Researcher: The target is N-acetylmuramoyl-L-alanine amidase from Enterobacterales.

Target sequence: MSRLINLLIVHCAATANGKALGNAKENAAQVIDRWHKERGFHRASPGNSNGLTSIGYHCVIDTDGTLLTGRDESEVGAHVAGHNATSIGVCMVGTDSFTPAQWATLKSTILRLRDKYRNAEICGHNQFSNKICPGFHVPDWVDGEFAPLPGHIVDPL

Starting Fv, numbered sequentially along each chain: VH: QVQLVESGPALVKPTQTLTLTCSFSGFSLSTSRIDVSWIRQPPGKALEWLALIDDEDDKFYSSSLKTRLTISKDTSKSQVVLTMTNMDPVDTATYYCARNAPTPNRGRKFLDLWGRGTLVTVSS VL: QPVLTQPPSASGTPGQRVTISCSGSSSDFDYFGISWYQQVPGTAPKLLIYGDNKRPSGVPDRFSGSKSATSASLAISGLQSEDEADYYCAAGMGGEPEKWVFGGGTKLTVL

Backbone model:
Amino acid sequence: MSRLINLLIVHCAATANGKALGNAKENAAQVIDRWHKERGFHRASPGNSNGLTSIGYHCVIDTDGTLLTGRDESEVGAHVAGHNATSIGVCMVGTDSFTPAQWATLKSTILRLRDKYRNAEICGHNQFSNKICPGFHVPDWVDGEFAPLPGHIVDPL
Amino acid sequence: QVQLVESGPALVKPTQTLTLTCSFSGFSLSTSRIDVSWIRQPPGKALEWLALIDDEDDKFYSSSLKTRLTISKDTSKSQVVLTMTNMDPVDTATYYCARNAPTPNRGRKFLDLWGRGTLVTVSS
Amino acid sequence: QPVLTQPPSASGTPGQRVTISCSGSSSDFDYFGISWYQQVPGTAPKLLIYGDNKRPSGVPDRFSGSKSATSASLAISGLQSEDEADYYCAAGMGGEPEKWVFGGGTKLTVL
């Protein structure tokens, strides 16, 4: 039985802008999985076979625009206090500026999720916490038809 | 006027568990989204960060001490509590709690309000 | 995990300008936000500079901060006797898990 989803929440990893988090040994989702394991997060019943044990996000977008799986969409996430049960978490590597490839992948991912979860509102983590994550104002991005926001664009390093 | 006040025992015997409380006065923790850190300073030595609890109740610990530390928040009492197990004479220090100001991102946080500190001596 | 290195001491006479350095060992040092804290002996630390170069309300403009890719500096102009204290730089690390590191501190003596 699928979860009721009413929120699509955009995050950042709070890392250096334009610097890939993944490398030859670990992709970005594996790095974040290790970080979330350290914070005590665990997936109770993994709904996919990606080998990750702890990651709280449902997907991760590294600086080259690669979309990586986290928790399956059927799983409750661990990414926003008080809203995990009814949300999907999408994480961009960086802090407040993202590559053109990341913006393109974010747009396509959010549009796919919105089509699937027709009543879900698109929000940033900063609308639910004292954090600036994802480093931009998500309602402005939505109102701007998902175009990359001026001042939030960086070339990959 | 917002203040942080540390409280706990002045003397602890080796192997005992230390419990420290950071109390906020001048407002309620339940109405503010703040992060709180614990820092210690052995006599005559540098400041050492121990732990942080954020506005979403996420907890972060010094890598070298994480097996000995537990941080928690009681918003109804406007308190943050740190426990440190298996105390040793080298843990003798002044212990501070400090507030992390709201920041533009997690990577640029700073500690804008400090408690006065409480000296904890560990000796037999 | 980055290490922040400060000189253990610095000195100056009243009216002079003194700088205190803070150098990082991490390749990501340029990304860290640096803050500076003053600790008068027997008292708690107090925030002087945040976000590399910003002063909180109540801190005189004779205190200033700067940062490069590999180091940060605290400058004190018009040195006064009450500036005699220990000074610490600190960084809150980006990424997850969040962690903090302090420099070793600099004892400033006003001659």

Structures and binding effects here are all model predictions, untested by any assay.

What does VH p.Ile34Val + VL p.Tyr31Phe + VL p.Gly94Pro do? VH Ile34 grazes target Asn130, VL Gly94 grazes target Ala14, and VL Tyr31 rests against target Thr15, Ala16 and Thr95.

Modeller: It is predicted to stabilize the complex and becomes the parent sequence. The pose shifts, VL Phe31 has no steady partner, and VL Glu96 loses its bonds to target His36, Arg39 and Tyr57. VL Pro97 now meets target Ala14, but the contacts hardly explain the gain.

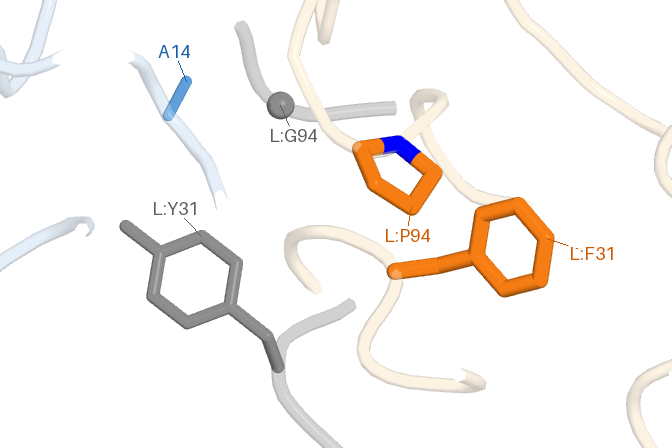
VL p.Tyr31Phe + VL p.Gly94Pro near target Ala14, with old side chains gray, new ones orange and target residues blue. The close-ups each come from a single predicted structure, whose polar contacts are dashed; only those that persist from model to model count as bonds in the text.

Researcher: And VH p.Asn105Gly + VL p.Asp28Asn + VL p.Phe32Leu + VL p.Glu98Arg? VL Asp28 pairs with target Lys19, and VL Phe32 lies against target Thr95 and Ile132. VH Asn105 and VL Glu98 brush target Ile132 and Lys131, respectively.

Modeller: This design is predicted to destabilize the complex greatly, and no reliable pose emerges. Neutralizing the partner of target Lys19 may contribute.

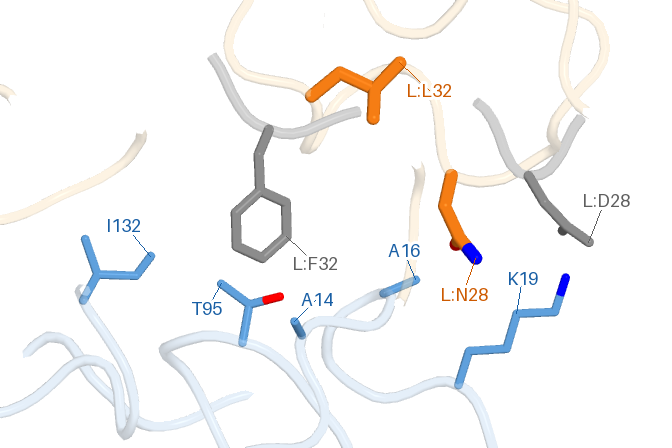
VL p.Asp28Asn + VL p.Phe32Leu with target Ala14, Ala16, Lys19, Thr95 and Ile132.

Researcher: What about VH p.Glu56Ala + VH p.Phe60Leu + VL p.Asp30Ser + VL p.Phe32Ser? VH Glu56 bonds to target Ala81, His125 and Lys131, and VH Phe60 leans on target Arg39. VL Asp30 skims target Ala16, while VL Phe32 covers target Thr95 and Ile132.

Modeller: Strong destabilization is predicted, with the binder's placement uncertain. Alanine cannot replace the carboxylate's hydrogen bonds or salt bridge, a plausible cause.

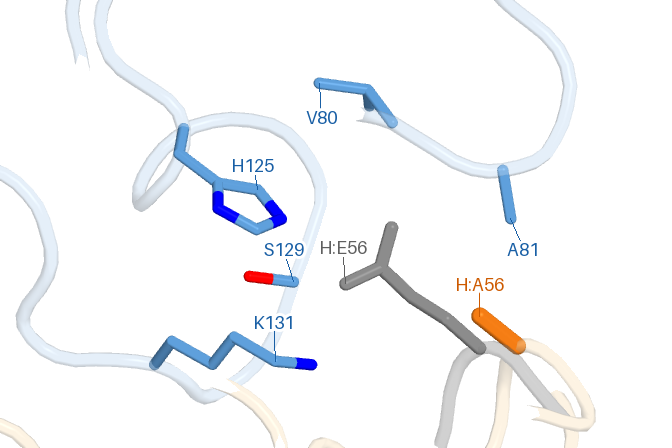
VH p.Glu56Ala with target Val80, Ala81, His125, Ser129 and Lys131.

Researcher: How does VH p.Asn100Glu + VH p.Asn105Gly + VH p.Lys109Tyr fare? In this CDR-H3 loop, Asn100 has no steady partner, Asn105 grazes target Ile132, and Lys109 grazes target Asn130 and Lys131.

Modeller: It is predicted to destabilize the complex markedly. VH Tyr109 bonds to the target's Ile132 backbone, but the pose moves: target Lys131 trades VH Asp55 for VH Asp58, and VH Phe60 leaves target Arg39. That rearrangement probably outweighs the new bond.

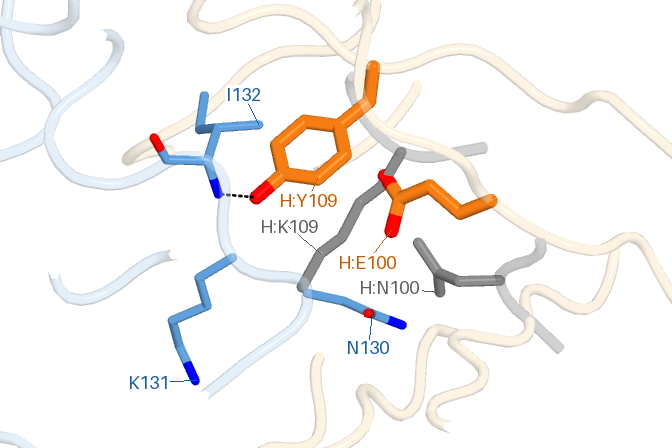
VH p.Lys109Tyr + VH p.Asn100Glu near target Asn130, Lys131 and Ile132.

Researcher: What of VH p.Asn105Gly + VH p.Phe110Tyr + VL p.Phe32Leu + VL p.Pro97Leu? VH Asn105 brushes target Ile132, and VH Phe110 has no steady contact. VL Phe32 touches target Thr95 and Ile132, and VL Pro97 touches target Ala14.

Modeller: These mutations are predicted to stabilize the complex, so they join the parent sequence. VL Leu32 loses contact, but VL Leu97 settles against target Trp35, Glu38 and Arg39, and VL Glu96 again bonds to target His36. Leucine's nonpolar reach may suit that helix face, though no mutation is isolated.

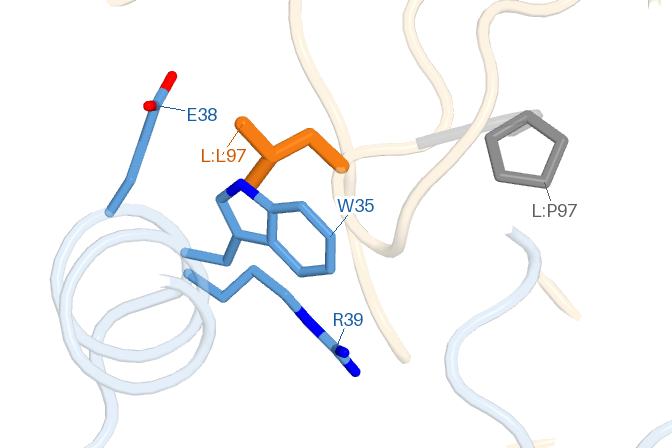
VL p.Pro97Leu with target Trp35, Glu38 and Arg39.

Researcher: And VH p.Phe60Tyr + VH p.Lys109Tyr? VH Phe60 rests on target Arg39, while VH Lys109 now has no steady partner.

Modeller: The pair is predicted to destabilize the complex severely. VH Tyr60 keeps the contact and VH Tyr109 bonds to the target's Ile132 backbone. However, VH Asp55 releases target Lys131, and VL Glu96 loses its bonds to target His36 and Tyr57, likely the greater cost.

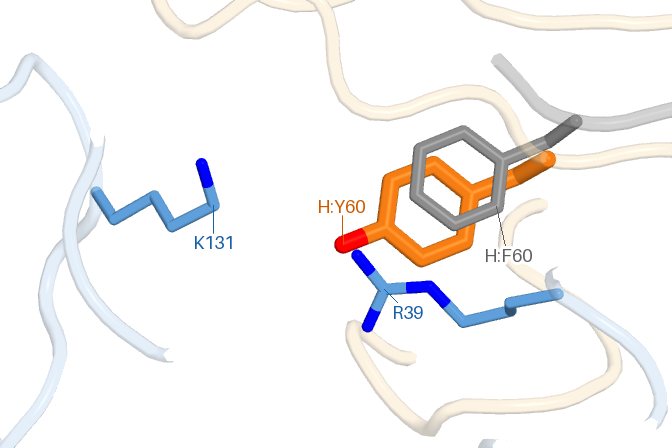
VH p.Phe60Tyr with target Arg39 and Lys131.

Researcher: What follows from VH p.Arg33Lys + VL p.Phe31Tyr + VL p.Gly95Ile + VL p.Glu96Phe? VH Arg33 bonds to target Ser129 and Asn130. In VL, Phe31 now covers target Thr15, Ala16 and Thr95, Gly95 shares a backbone bond with target Ala14, and Glu96 binds target His36, Tyr57 and Arg39.

Modeller: Substantial destabilization is predicted, without a trustworthy pose. Phenylalanine cannot satisfy the glutamate's polar partners, and isoleucine may crowd the backbone contact.

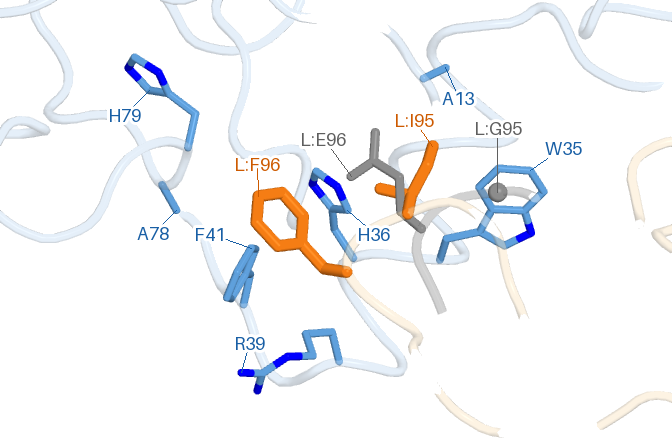
VL p.Glu96Phe + VL p.Gly95Ile near target Ala13, Trp35, His36, Arg39 and Phe41.

Researcher: What about VH p.Arg33Asn + VH p.Asp55Gln + VL p.Ser27Phe + VL p.Gly95Val? VH Arg33 and Asp55 hold target Ser129 and Asn130, with the aspartate also pairing with target Lys131. VL Ser27 skims target Lys19, and VL Gly95 bonds to target Ala14.

Modeller: They are predicted to destabilize the complex sharply, leaving the pose unresolved. Asparagine lacks arginine's reach and glutamine lacks aspartate's charge, which may loosen the grip on this target loop.

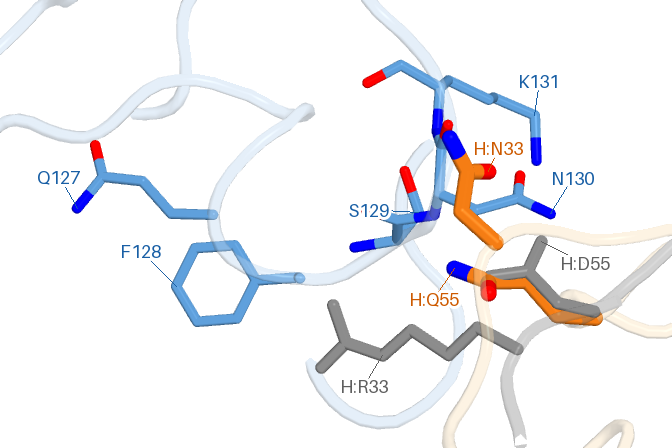
VH p.Arg33Asn + VH p.Asp55Gln beside target Gln127 through Lys131.

Researcher: And VH p.Asn100Glu + VL p.Leu97Asn + VL p.Glu98Lys? Of these, only VL Leu97 has steady contacts, with target Trp35, Glu38 and Arg39.

Modeller: The prediction is a large destabilization. VL Asn97 bonds to target Trp35 and Glu38, and VL Lys98 approaches the similarly charged target Lys131. VH Arg33 loses target Ser129 and VH Asp35 loses target Asn130, suggesting the new bonds fail to compensate.

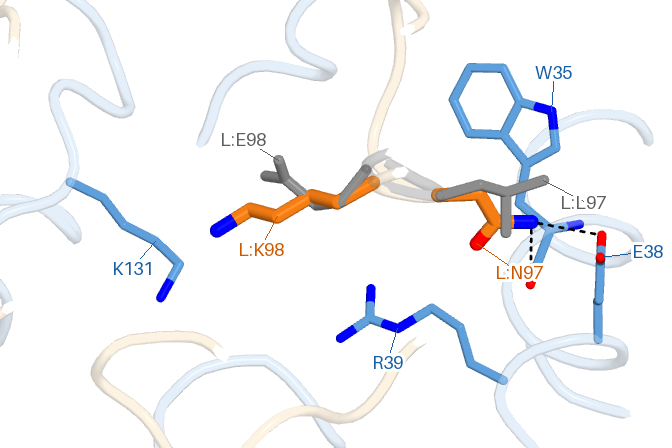
VL p.Leu97Asn + VL p.Glu98Lys with target Trp35, Glu38, Arg39 and Lys131.

Researcher: How about VH p.Val34Ile + VH p.Asp35Ser + VH p.Asp54Phe + VH p.Phe60Leu? VH Val34 grazes target Asn130 and VH Asp35 bonds to it. VH Asp54 pairs with target Lys131, and VH Phe60 touches target Arg39.

Modeller: This is predicted to destabilize the complex heavily, and no dependable pose appears. Removing acidic partners of target Asn130 and Lys131 is a likely reason.

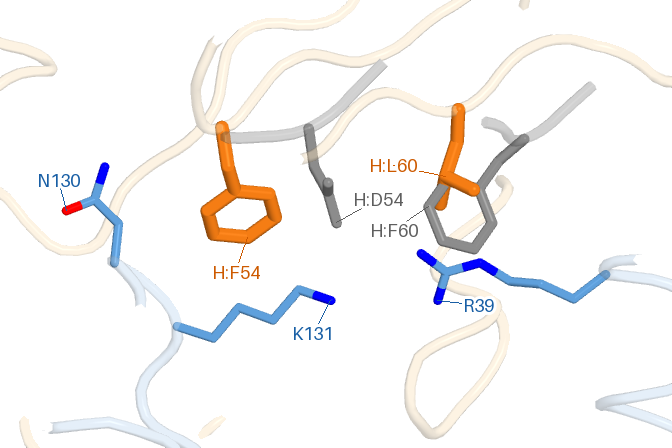
VH p.Asp54Phe + VH p.Phe60Leu with target Arg39, Asn130 and Lys131.

Researcher: What does VH p.Asp55Ser + VH p.Gly105Asn + VL p.Gly92Tyr + VL p.Glu98Arg give? VH Asp55 binds target Asn130 and Lys131, VH Gly105 brushes target Ile132, and neither VL residue has a steady partner.

Modeller: It is predicted to destabilize the complex considerably. The binder docks differently, with VH Asn105 against target Val142 and Phe146, and VL Tyr92 and Arg98 at target Glu121. VH Ser55 holds nothing, so losing the aspartate may release the original site.

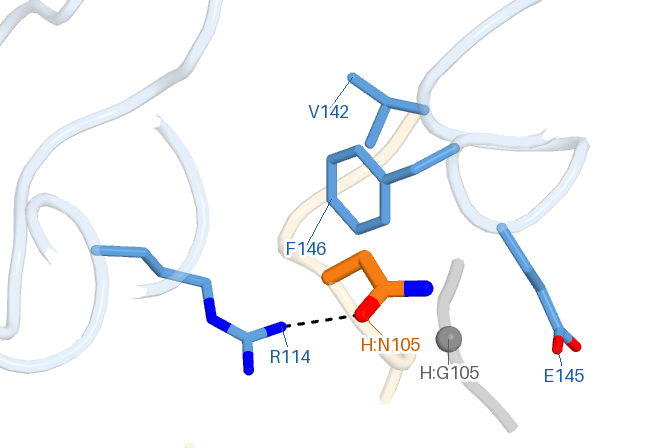
VH p.Gly105Asn with target Arg114, Val142, Glu145 and Phe146.

Researcher: And VH p.Arg33Tyr + VH p.Asp55Ser + VL p.Glu96Asp + VL p.Leu97Ile? The VH residues grip the target's Ser129 to Lys131 loop. VL Glu96 binds target His36, Tyr57 and Arg39, and VL Leu97 covers target Trp35, Glu38 and Arg39.

Modeller: Major destabilization is predicted. In a shifted pose, VH Tyr33 lies along target Asn130 to Ile132, VH Ser55 only skims target Asn130, and VL Ile97 keeps target Trp35 and Glu38. VL Asp96 makes just a backbone bond to target Arg39, perhaps being too short for the glutamate's network.

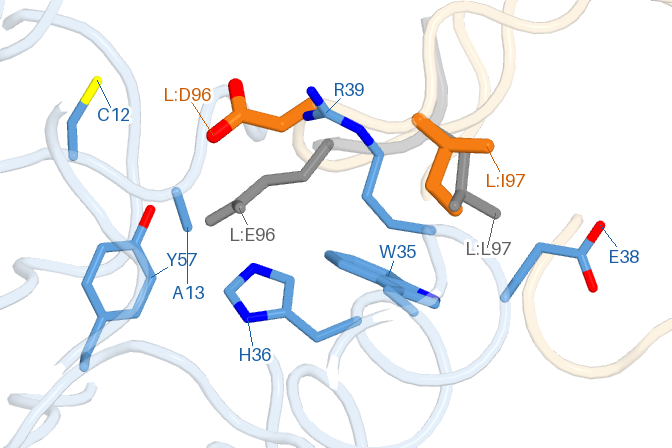
VL p.Glu96Asp + VL p.Leu97Ile near target Trp35, His36, Glu38, Arg39 and Tyr57.

Researcher: What about VH p.Lys109Tyr + VL p.Glu98Arg? Neither old residue steadily touches the target.

Modeller: Together they are predicted to stabilize the complex, and both enter the parent sequence. VH Tyr109 makes no steady contact, and VL Arg98 sits near target Lys131, a like charge, so the contacts leave the gain unexplained. Both appeared in poorer designs, so context seems to matter.

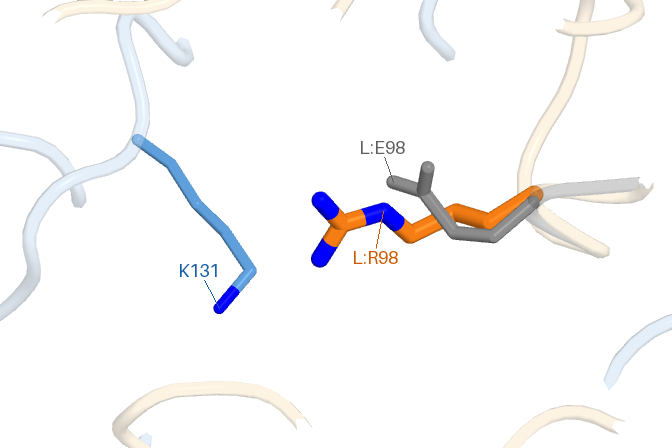
VL p.Glu98Arg with target Lys131.

Researcher: And VH p.Asp35Tyr + VH p.Pro102Gly + VH p.Arg108Tyr? VH Asp35 bonds to target Asn130, VH Pro102 grazes it, and VH Arg108 grazes target Ala14.

Modeller: These are predicted to destabilize the complex strongly. The pose moves, none of the new residues finds a steady partner, and VH Arg33 loses contacts with target Ser129 and Asn130. Tyrosine may be too bulky for the aspartate's place.

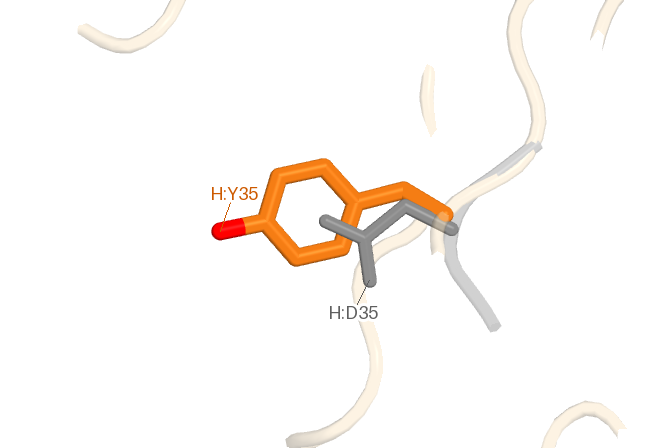
VH p.Asp35Tyr, with no target residue near enough to draw.

Researcher: How does VH p.Arg108Tyr + VL p.Phe31Ile + VL p.Gly95Arg fare? VH Arg108 brushes target Ala14, VL Gly95 shares a backbone bond with it, and VL Phe31 covers target Thr15, Ala16 and Thr95.

Modeller: Pronounced destabilization is predicted. VL Ile31 only skims that patch, VL Arg95 touches target Ala14 without the bond, and VH Tyr108 brushes target Ile132. As the pose shifts, VH Asp55 loses target Lys131. A flat ring and a glycine probably fit this edge better.

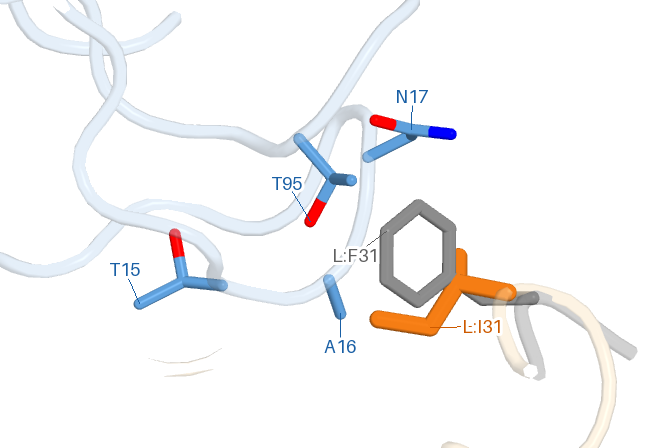
VL p.Phe31Ile with target Thr15, Ala16, Asn17 and Thr95.

Researcher: Which design is best overall, and what does this target want?

Modeller: The parent sequence formed by adding VH p.Lys109Tyr + VL p.Glu98Arg is best. It is predicted to stabilize the complex greatly relative to the start, with a confidently modelled interface.

Final sequence: VH: QVQLVESGPALVKPTQTLTLTCSFSGFSLSTSRVDVSWIRQPPGKALEWLALIDDEDDKFYSSSLKTRLTISKDTSKSQVVLTMTNMDPVDTATYYCARNAPTPGRGRYYLDLWGRGTLVTVSS VL: QPVLTQPPSASGTPGQRVTISCSGSSSDFDFLGISWYQQVPGTAPKLLIYGDNKRPSGVPDRFSGSKSATSASLAISGLQSEDEADYYCAAGMPGELRKWVFGGGTKLTVL

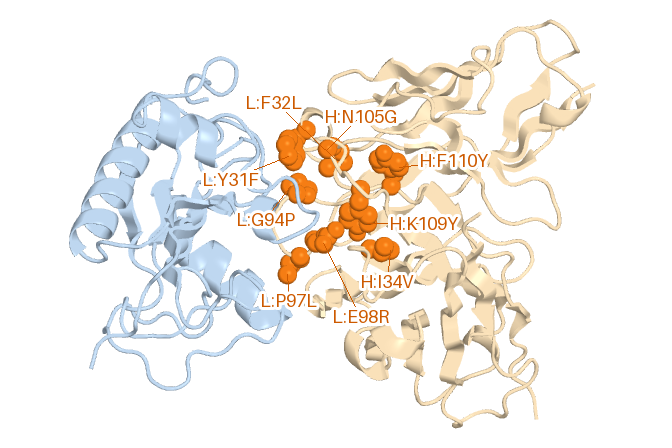
The final complex, with the target pale blue, the binder pale orange and side chains that differ from the start as orange spheres.

Modeller: The predictions favor acidic VH Asp54, Asp55 and Glu56 around target Lys131, with long VH Arg33 and small, acidic VH Asp35 at target Asn130. At the target helix, they favor VH Asp58 and Phe60 against Arg39, the full reach of VL Glu96 toward target His36, Arg39 and Tyr57, and nonpolar VL Leu97 on target Trp35. VL Asp28 pairs with target Lys19, aromatic VL Phe31 covers target Thr15 and Ala16, and VL Gly95 bonds to the target's Ala14 backbone.

They disfavor neutralizing these acids, shortening VL Glu96, enlarging VL Gly95, and gaining new bonds at the expense of these contacts. Since mutations always come in groups, each individual preference remains an inference.